# Fitting a helical minibinder to a Streptomyces ESAT-6-like protein

A tryptophan sits amid a long, largely hydrophobic stretch of helical surface on the target, an ESAT-6-like protein from Streptomyces. The starting design, a 92-residue minibinder, laid two helices along this surface.

Target sequence: MNAALGAFREADSTARAQLSAMQEQVSVLTSNWTGDAAARFGGAMHTWLEDFQTVVTALDRMVNTLEQNTGVYRSTHDSTEQAASNLASRMHAPLSL

Starting binder sequence: MSKKKEEKEEEDEEEEEEEEEIIKELLELLAEVLDILIALYYQLKELVKEAEDILNKTDNPEDKRDFRIIIEMMKAGLRFLGRFIELINKIA

The predicted pose of the binder on its target:
Amino acid sequence: MNAALGAFREADSTARAQLSAMQEQVSVLTSNWTGDAAARFGGAMHTWLEDFQTVVTALDRMVNTLEQNTGVYRSTHDSTEQAASNLASRMHAPLSL
Amino acid sequence: MSKKKEEKEEEDEEEEEEEEEIIKELLELLAEVLDILIALYYQLKELVKEAEDILNKTDNPEDKRDFRIIIEMMKAGLRFLGRFIELINKIA
Repeated sequence: MNAALGAFREADSTARAQLSAMQEQVSVLTSNWTGDAAARFGGAMHTWLEDFQTVVTALDRMVNTLEQNTGVYRSTHDSTEQAASNLASRMHAPLSL
Repeated sequence: MSKKKEEKEEEDEEEEEEEEEIIKELLELLAEVLDILIALYYQLKELVKEAEDILNKTDNPEDKRDFRIIIEMMKAGLRFLGRFIELINKIA
């Protein structure tokens, strides 16, 4: 598995963990806290978390696009690595290989 | 023999077009994610300021603890978003 695909999957996993942890803590705050400032903060956090979920969905689309177009489960390792490498080369961004 | 060579050339052209489409889709997704990540980064920075203000004005010890916990998670989120924005910029 190439470094670019691994980096995207790691970022996706991290984003899901952060989303889940923050959602739980916002629920704790809204269960125990009353007051206008805390209610407004909880609402703002809820909106932020919805936008963060959009990021998670976009990351899932990126991974799915790679899997659908470059390889099946364990079948086209070289094709997936080549697609990610071609992207990095065209954008002048070095990959950490 | 000539027809076999033409078929190979057409096959190679189809592979190049497929790779180009994959790269195009990746670039579109990366641009979408980058724009969202930048917005989320600055929004979360503002939310940290709000949470710290609420923490400073709160007297209840359990409420202080709850806000400290969420502030630490939000700061970890800022570090994650910063690293991910950096990663995408290196790819882009």

All structures and binding effects described here are model predictions, not experimental findings. Every change was made in the binder, and each round started from the best design so far.

## The second helix and the middle of the first

Round 1 changed aspartate 66 to serine, phenylalanine 67 to histidine and phenylalanine 84 to valine. In predicted binding, the variant underperformed the starting design. The original residues, all on the second helix, had covered target Leu29, Trp33, Phe41, Ala11 and Leu59. The variant could not be placed reliably, so its contacts were unknown. Losing two large hydrophobic rings was a plausible cause, and the changes were dropped.

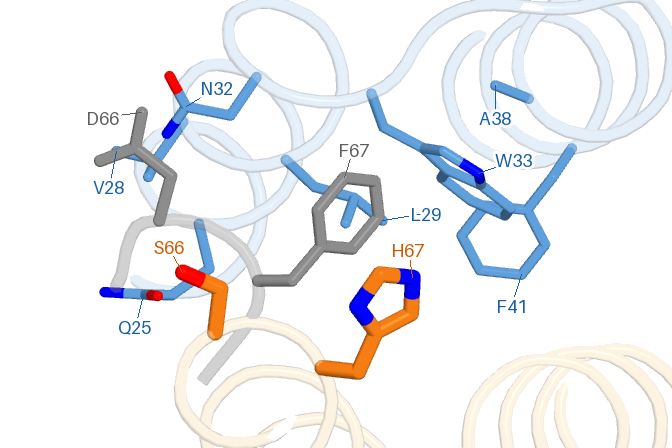
Phenylalanine 67 to histidine and aspartate 66 to serine near target Leu29, Trp33 and Phe41, with old side chains gray, new ones orange and target residues blue. Here and below, any dashes link polar atoms that lie close in one sampled model; the text goes by what most predictions agree on, which may be fewer bonds.

Round 2 changed isoleucine 36 to lysine and phenylalanine 80 to leucine. The bottom line was improved predicted binding, and both were kept. Binder Lys36 still lay against target Val55, as lysine's hydrocarbon stem allows. Binder Leu80 retained target Thr14 and Ala15 and exchanged Ala11 for Gln18. The binder also shifted, bringing its Ile23 onto target Val72 and Tyr73, so the gain may have come from the overall fit.

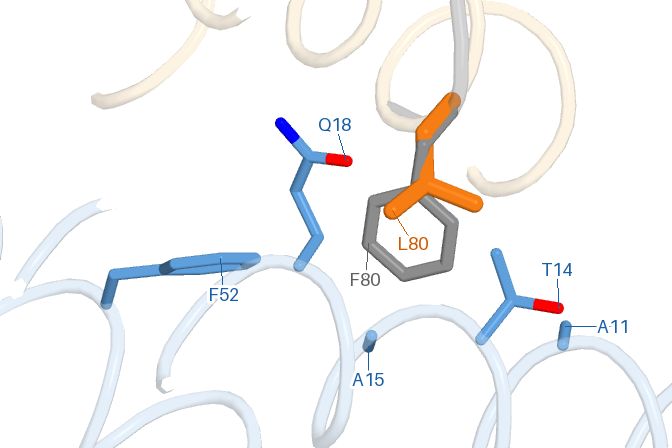
Phenylalanine 80 to leucine near target Thr14, Ala15 and Gln18, with the old binder overlaid on the new pose.

Round 3 changed leucine 29 to phenylalanine. Computed binding was essentially unaltered. The ring, on the first helix, kept the contact with target Met62 and added Ala58, but the extra contact brought no clear benefit, so leucine stayed.

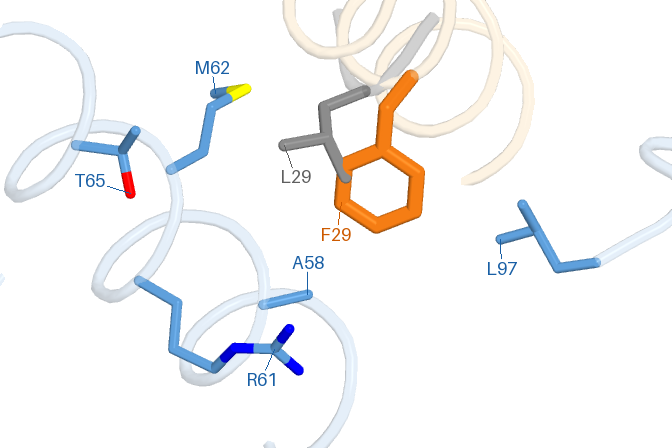
Leucine 29 to phenylalanine near target Ala58 and Met62.

## Around the target's Trp33, Phe41 and Trp48

Round 4 changed phenylalanine 67 to tyrosine. Predicted affinity was compromised. Phenylalanine had nestled among target Leu29, Trp33, Ala38 and Phe41, whereas tyrosine met only Ala37 and Phe41. The binder moved, its Leu47 leaving target Met45 and Trp48 and its Asp63 approaching the similarly negative target Asp36. The added hydroxyl probably suited this nonpolar pocket poorly, and phenylalanine stayed.

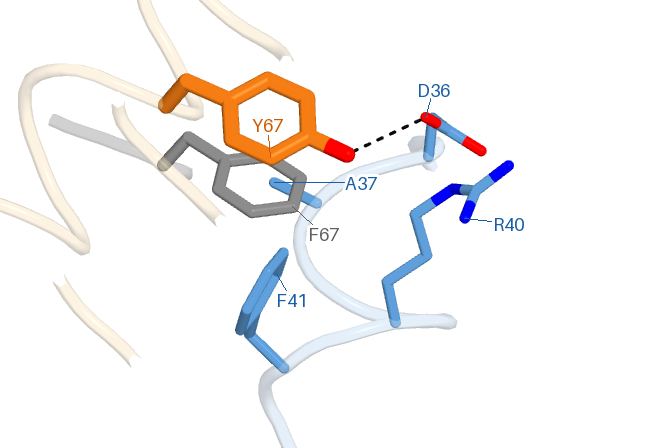
Phenylalanine 67 to tyrosine near target Asp36, Ala37 and Phe41, with the old binder overlaid on the new pose.

Round 5 changed leucine 47 to tyrosine. What this produced was weaker predicted binding. From the first helix, leucine had touched target Phe41, Met45 and Trp48; tyrosine traded Met45 for Ala44. Binder Ile54 and Phe67 also lost target Ala37 and Leu29, respectively. A polar tip may have been costly in this greasy patch, and the change was discarded.

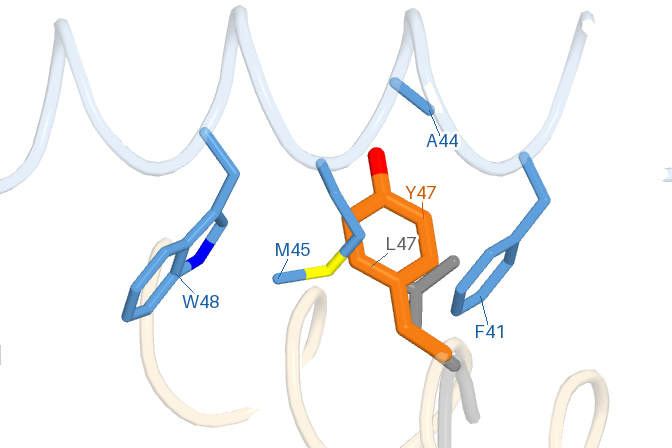
Leucine 47 to tyrosine near target Phe41, Met45 and Trp48, with the old binder overlaid on the new pose.

Round 6 changed isoleucine 23 to methionine, leucine 44 to glutamine and isoleucine 54 to lysine. Introducing them gave no real shift in predicted binding. Binder Met23 still met target Val72 and Tyr73, and binder Gln44 still met target Trp48. Binder Lys54 kept target Trp33 but lost Ala37 and Phe41. Contacts elsewhere came and went, perhaps cancelling out, and none of the changes was kept.

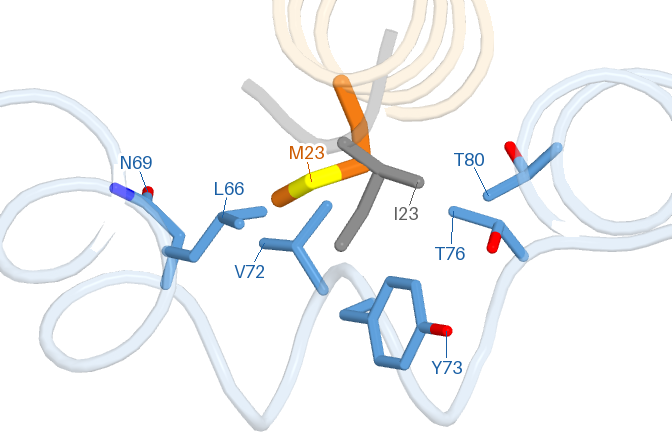
Isoleucine 23 to methionine near target Val72 and Tyr73.

## Along both binder helices

Round 7 changed valine 33 to isoleucine. In modelled binding, this variant outperformed the best design so far and replaced it. Valine had touched only target Leu59, while isoleucine also reached Ala58 and Met62. Binder Phe84 and Ile88 gained target Val56 and Leu87, respectively. One extra carbon on a similarly branched side chain probably filled spare room between the helices.

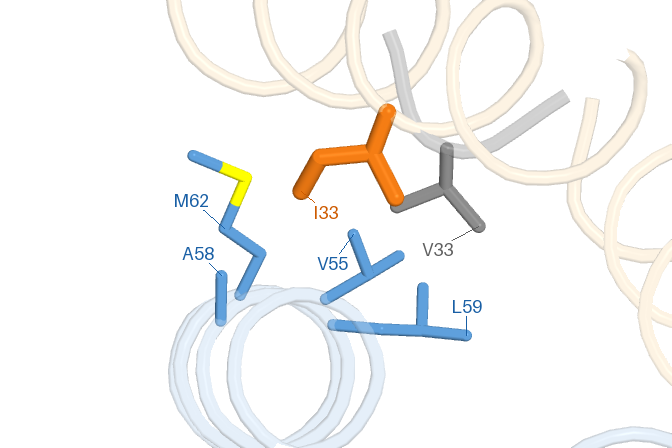
Valine 33 to isoleucine near target Ala58, Leu59 and Met62.

Round 8 changed glutamate 19 to arginine, aspartate 63 to valine and leucine 81 to isoleucine. The upshot was improved predicted binding, and all three were carried forward. Binder Arg19 kept target Val72, and binder Ile81 kept target Trp48 and Phe52. Binder Asp63 had lacked a steady partner, but valine rested on target Trp33, and binder Asp66 gained a hydrogen bond to target Asn32. Placing a nonpolar group beside tryptophan was a plausible benefit, though it was not tested alone.

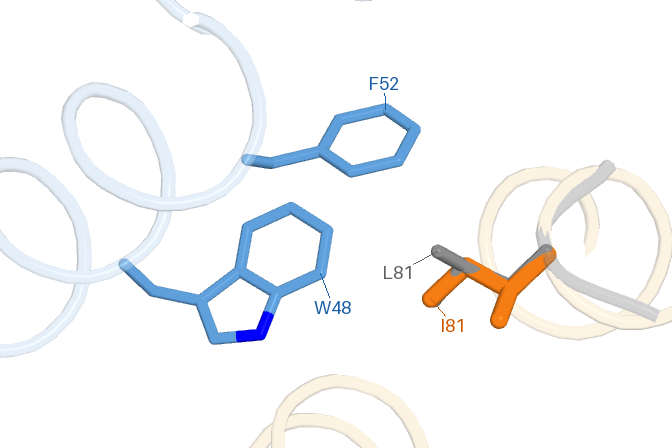
Leucine 81 to isoleucine near target Trp48 and Phe52.

Round 9 changed lysine 45 to arginine, leucine 47 to glutamine and methionine 73 to proline. Predicted affinity was severely compromised, and the set was rejected. Binder position 45 had no steady contact in either form. Binder Gln47 kept target Met45 but lost Phe41 and Trp48. Binder Met73 had covered target Ala21, Met22 and Gln25 and made a backbone hydrogen bond with Gln18, whereas proline merely grazed Gln18 and Met22. Lost hydrophobic packing and proline's tendency to disrupt helices could both have contributed.

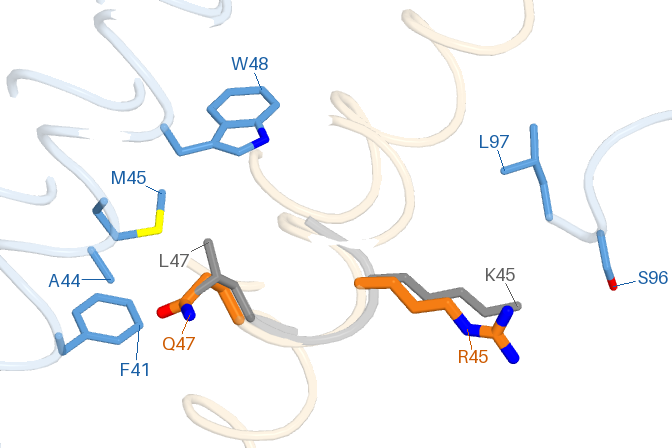
Leucine 47 to glutamine and lysine 45 to arginine, shown with target Phe41, Met45 and Trp48.

## The margins of the first helix

Round 10 changed leucine 29 to tyrosine, lysine 45 to glutamine and glutamate 50 to phenylalanine. Binding was computed to be about the same, and none was retained. Binder Tyr29 still met target Met62, and position 45 remained without a steady partner. Binder Phe50 settled against target Phe41, which glutamate had only brushed, but binder Ile54 lost that same ring, suggesting an even trade.

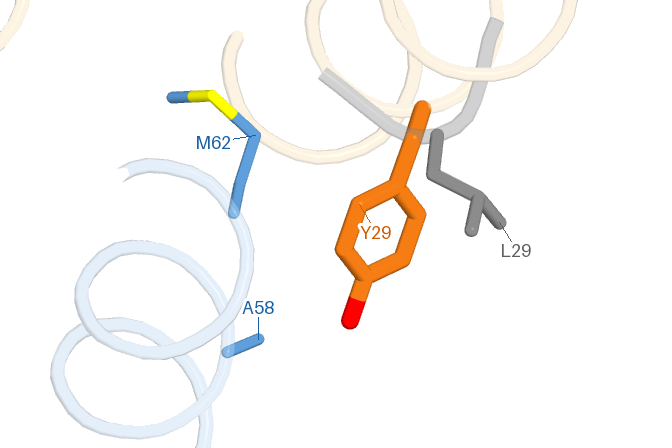
Leucine 29 to tyrosine near target Ala58 and Met62.

Round 11 changed isoleucine 22 to phenylalanine. This produced essentially unaltered predicted binding. Isoleucine had no lasting contact at this stage, and the ring reached target Thr65. That peripheral touch apparently added little, so isoleucine stayed.

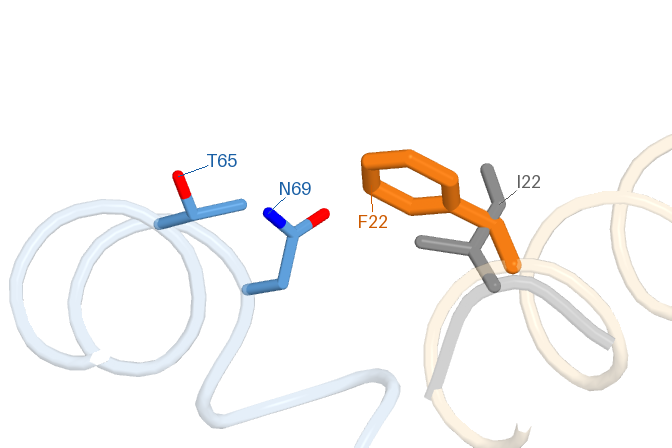
Isoleucine 22 to phenylalanine near target Thr65 and Asn69.

Round 12 changed glutamate 10 to glycine. Introducing it brought no clear shift in expected binding. Neither residue engaged the target steadily, although binder Ile23 picked up target Leu66. Glycine can loosen a helix, but that seemed unimportant this far from the interface. The change was not kept.

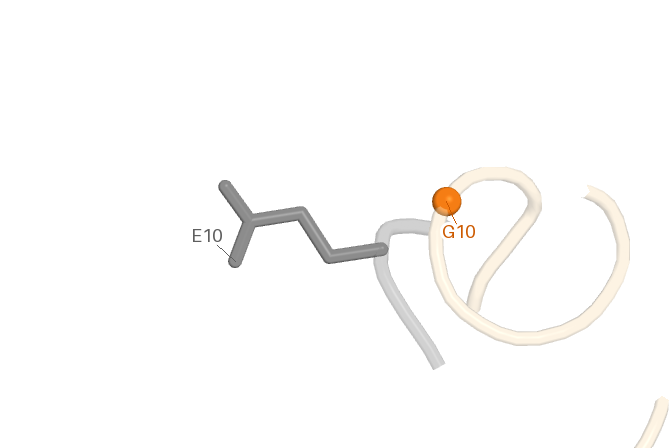
Glutamate 10 to glycine, with the old binder overlaid on the new pose and no target residue close enough to draw.

## The hydrophobic face and its rim

Round 13 changed leucine 30 to methionine, isoleucine 54 to glutamate and isoleucine 70 to leucine. The variant's predicted binding surpassed that of the best design so far, and all three were kept. Binder Leu30 had touched only target Met62, while the longer, flexible methionine also reached Leu66, Tyr73 and Leu87. Binder Leu70 kept target Gln25 and added Val26 and Phe41. Binder Glu54 retained target Trp33 but lost Phe41, and the hydrogen bond to target Asn32 disappeared. Broader packing may have outweighed these losses, though no single change could be credited.

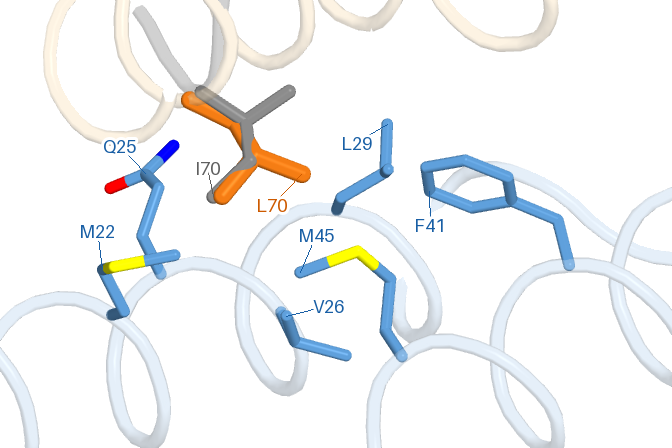
Isoleucine 70 to leucine near target Gln25, Val26 and Phe41.

Round 14 changed leucine 70 to histidine, isoleucine 81 to phenylalanine and asparagine 89 to phenylalanine. The bottom line was far poorer predicted binding, and the set was dropped. Binder His70 left target Gln25, Val26 and Phe41 for Leu29 and Trp33. Binder Phe81 still met target Trp48 and Phe52, and binder Phe89 still met target Met91. The polar histidine was a reasonable suspect, but crowding by either phenylalanine could not be excluded.

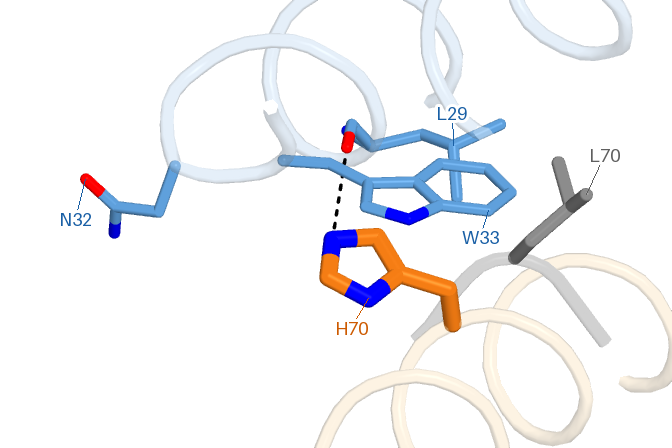
Leucine 70 to histidine near target Leu29, Asn32 and Trp33, with the old binder overlaid on the new pose.

Round 15 changed leucine 47 to phenylalanine. Computed binding was about the same, so leucine stayed. The ring preserved contacts with target Phe41, Met45 and Trp48 and added Ala44. This suggested that tyrosine's earlier trouble came from its hydroxyl more than its bulk, although the surrounding design had since changed.

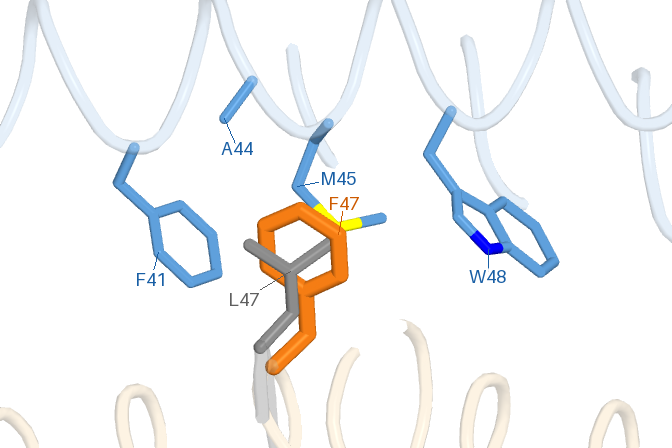
Leucine 47 to phenylalanine near target Phe41, Ala44, Met45 and Trp48.

Round 16 changed isoleucine 22 to glutamate. Predicted affinity was effectively unaltered. Isoleucine had only skimmed target Asn69, and glutamate found no steady partner, so there was probably little to lose. The change was not adopted.

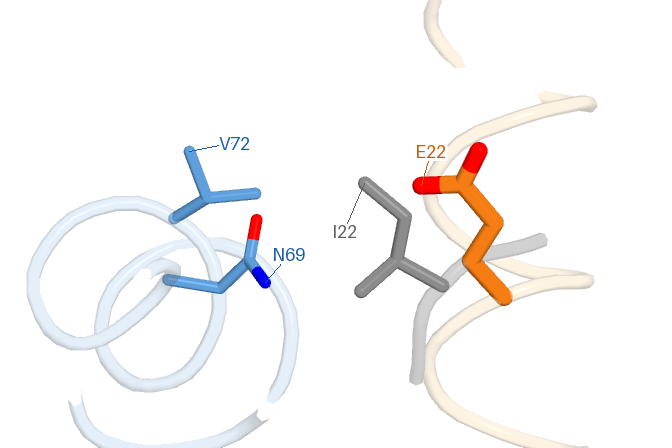
Isoleucine 22 to glutamate near target Asn69 and Val72.

## The whole interface

The best design overall emerged from round 13 and also carried the changes of rounds 2, 7 and 8. Its predicted binding was far better than the starting design's, and its interface was modelled with confidence.

Final binder sequence: MSKKKEEKEEEDEEEEEEREEIIKELLELMAEILDKLIALYYQLKELVKEAEDELNKTDNPEVKRDFRILIEMMKAGLRLIGRFIELINKIA

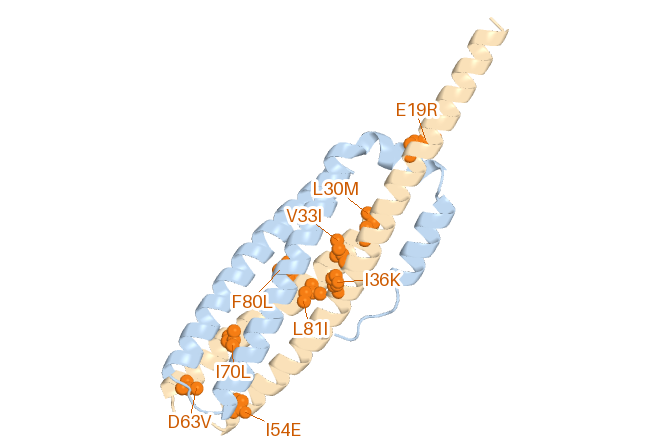
The final complex, with the target pale blue, the binder pale orange and side chains that differ from the start as orange spheres.

The predictions favored a long, closely fitted hydrophobic face. On the first helix, binder Met30 and Ile33 covered the patch around target Met62, while binder Leu40 and Leu47 flanked target Trp48. On the second, binder Val63, Phe67 and Leu70 lined the region around target Trp33 and Phe41. Binder Met73, Leu80 and Phe84 followed the target's first helix, and binder Ile81 met target Trp48 and Phe52. Several of these were tested only in groups, and Leu40 was never varied.

The predictions also favored keeping polar groups out of the aromatic patch, with leucine or phenylalanine at binder position 47, phenylalanine at 67 and tyrosine at neither. Grouped changes warned, less specifically, against glutamine at 47, proline at 73 and histidine at 67 or 70. Charged side chains were accommodated at binder positions 19, 22, 36 and 54, while extra rings at 22, 29 and 50 brought no predicted advantage.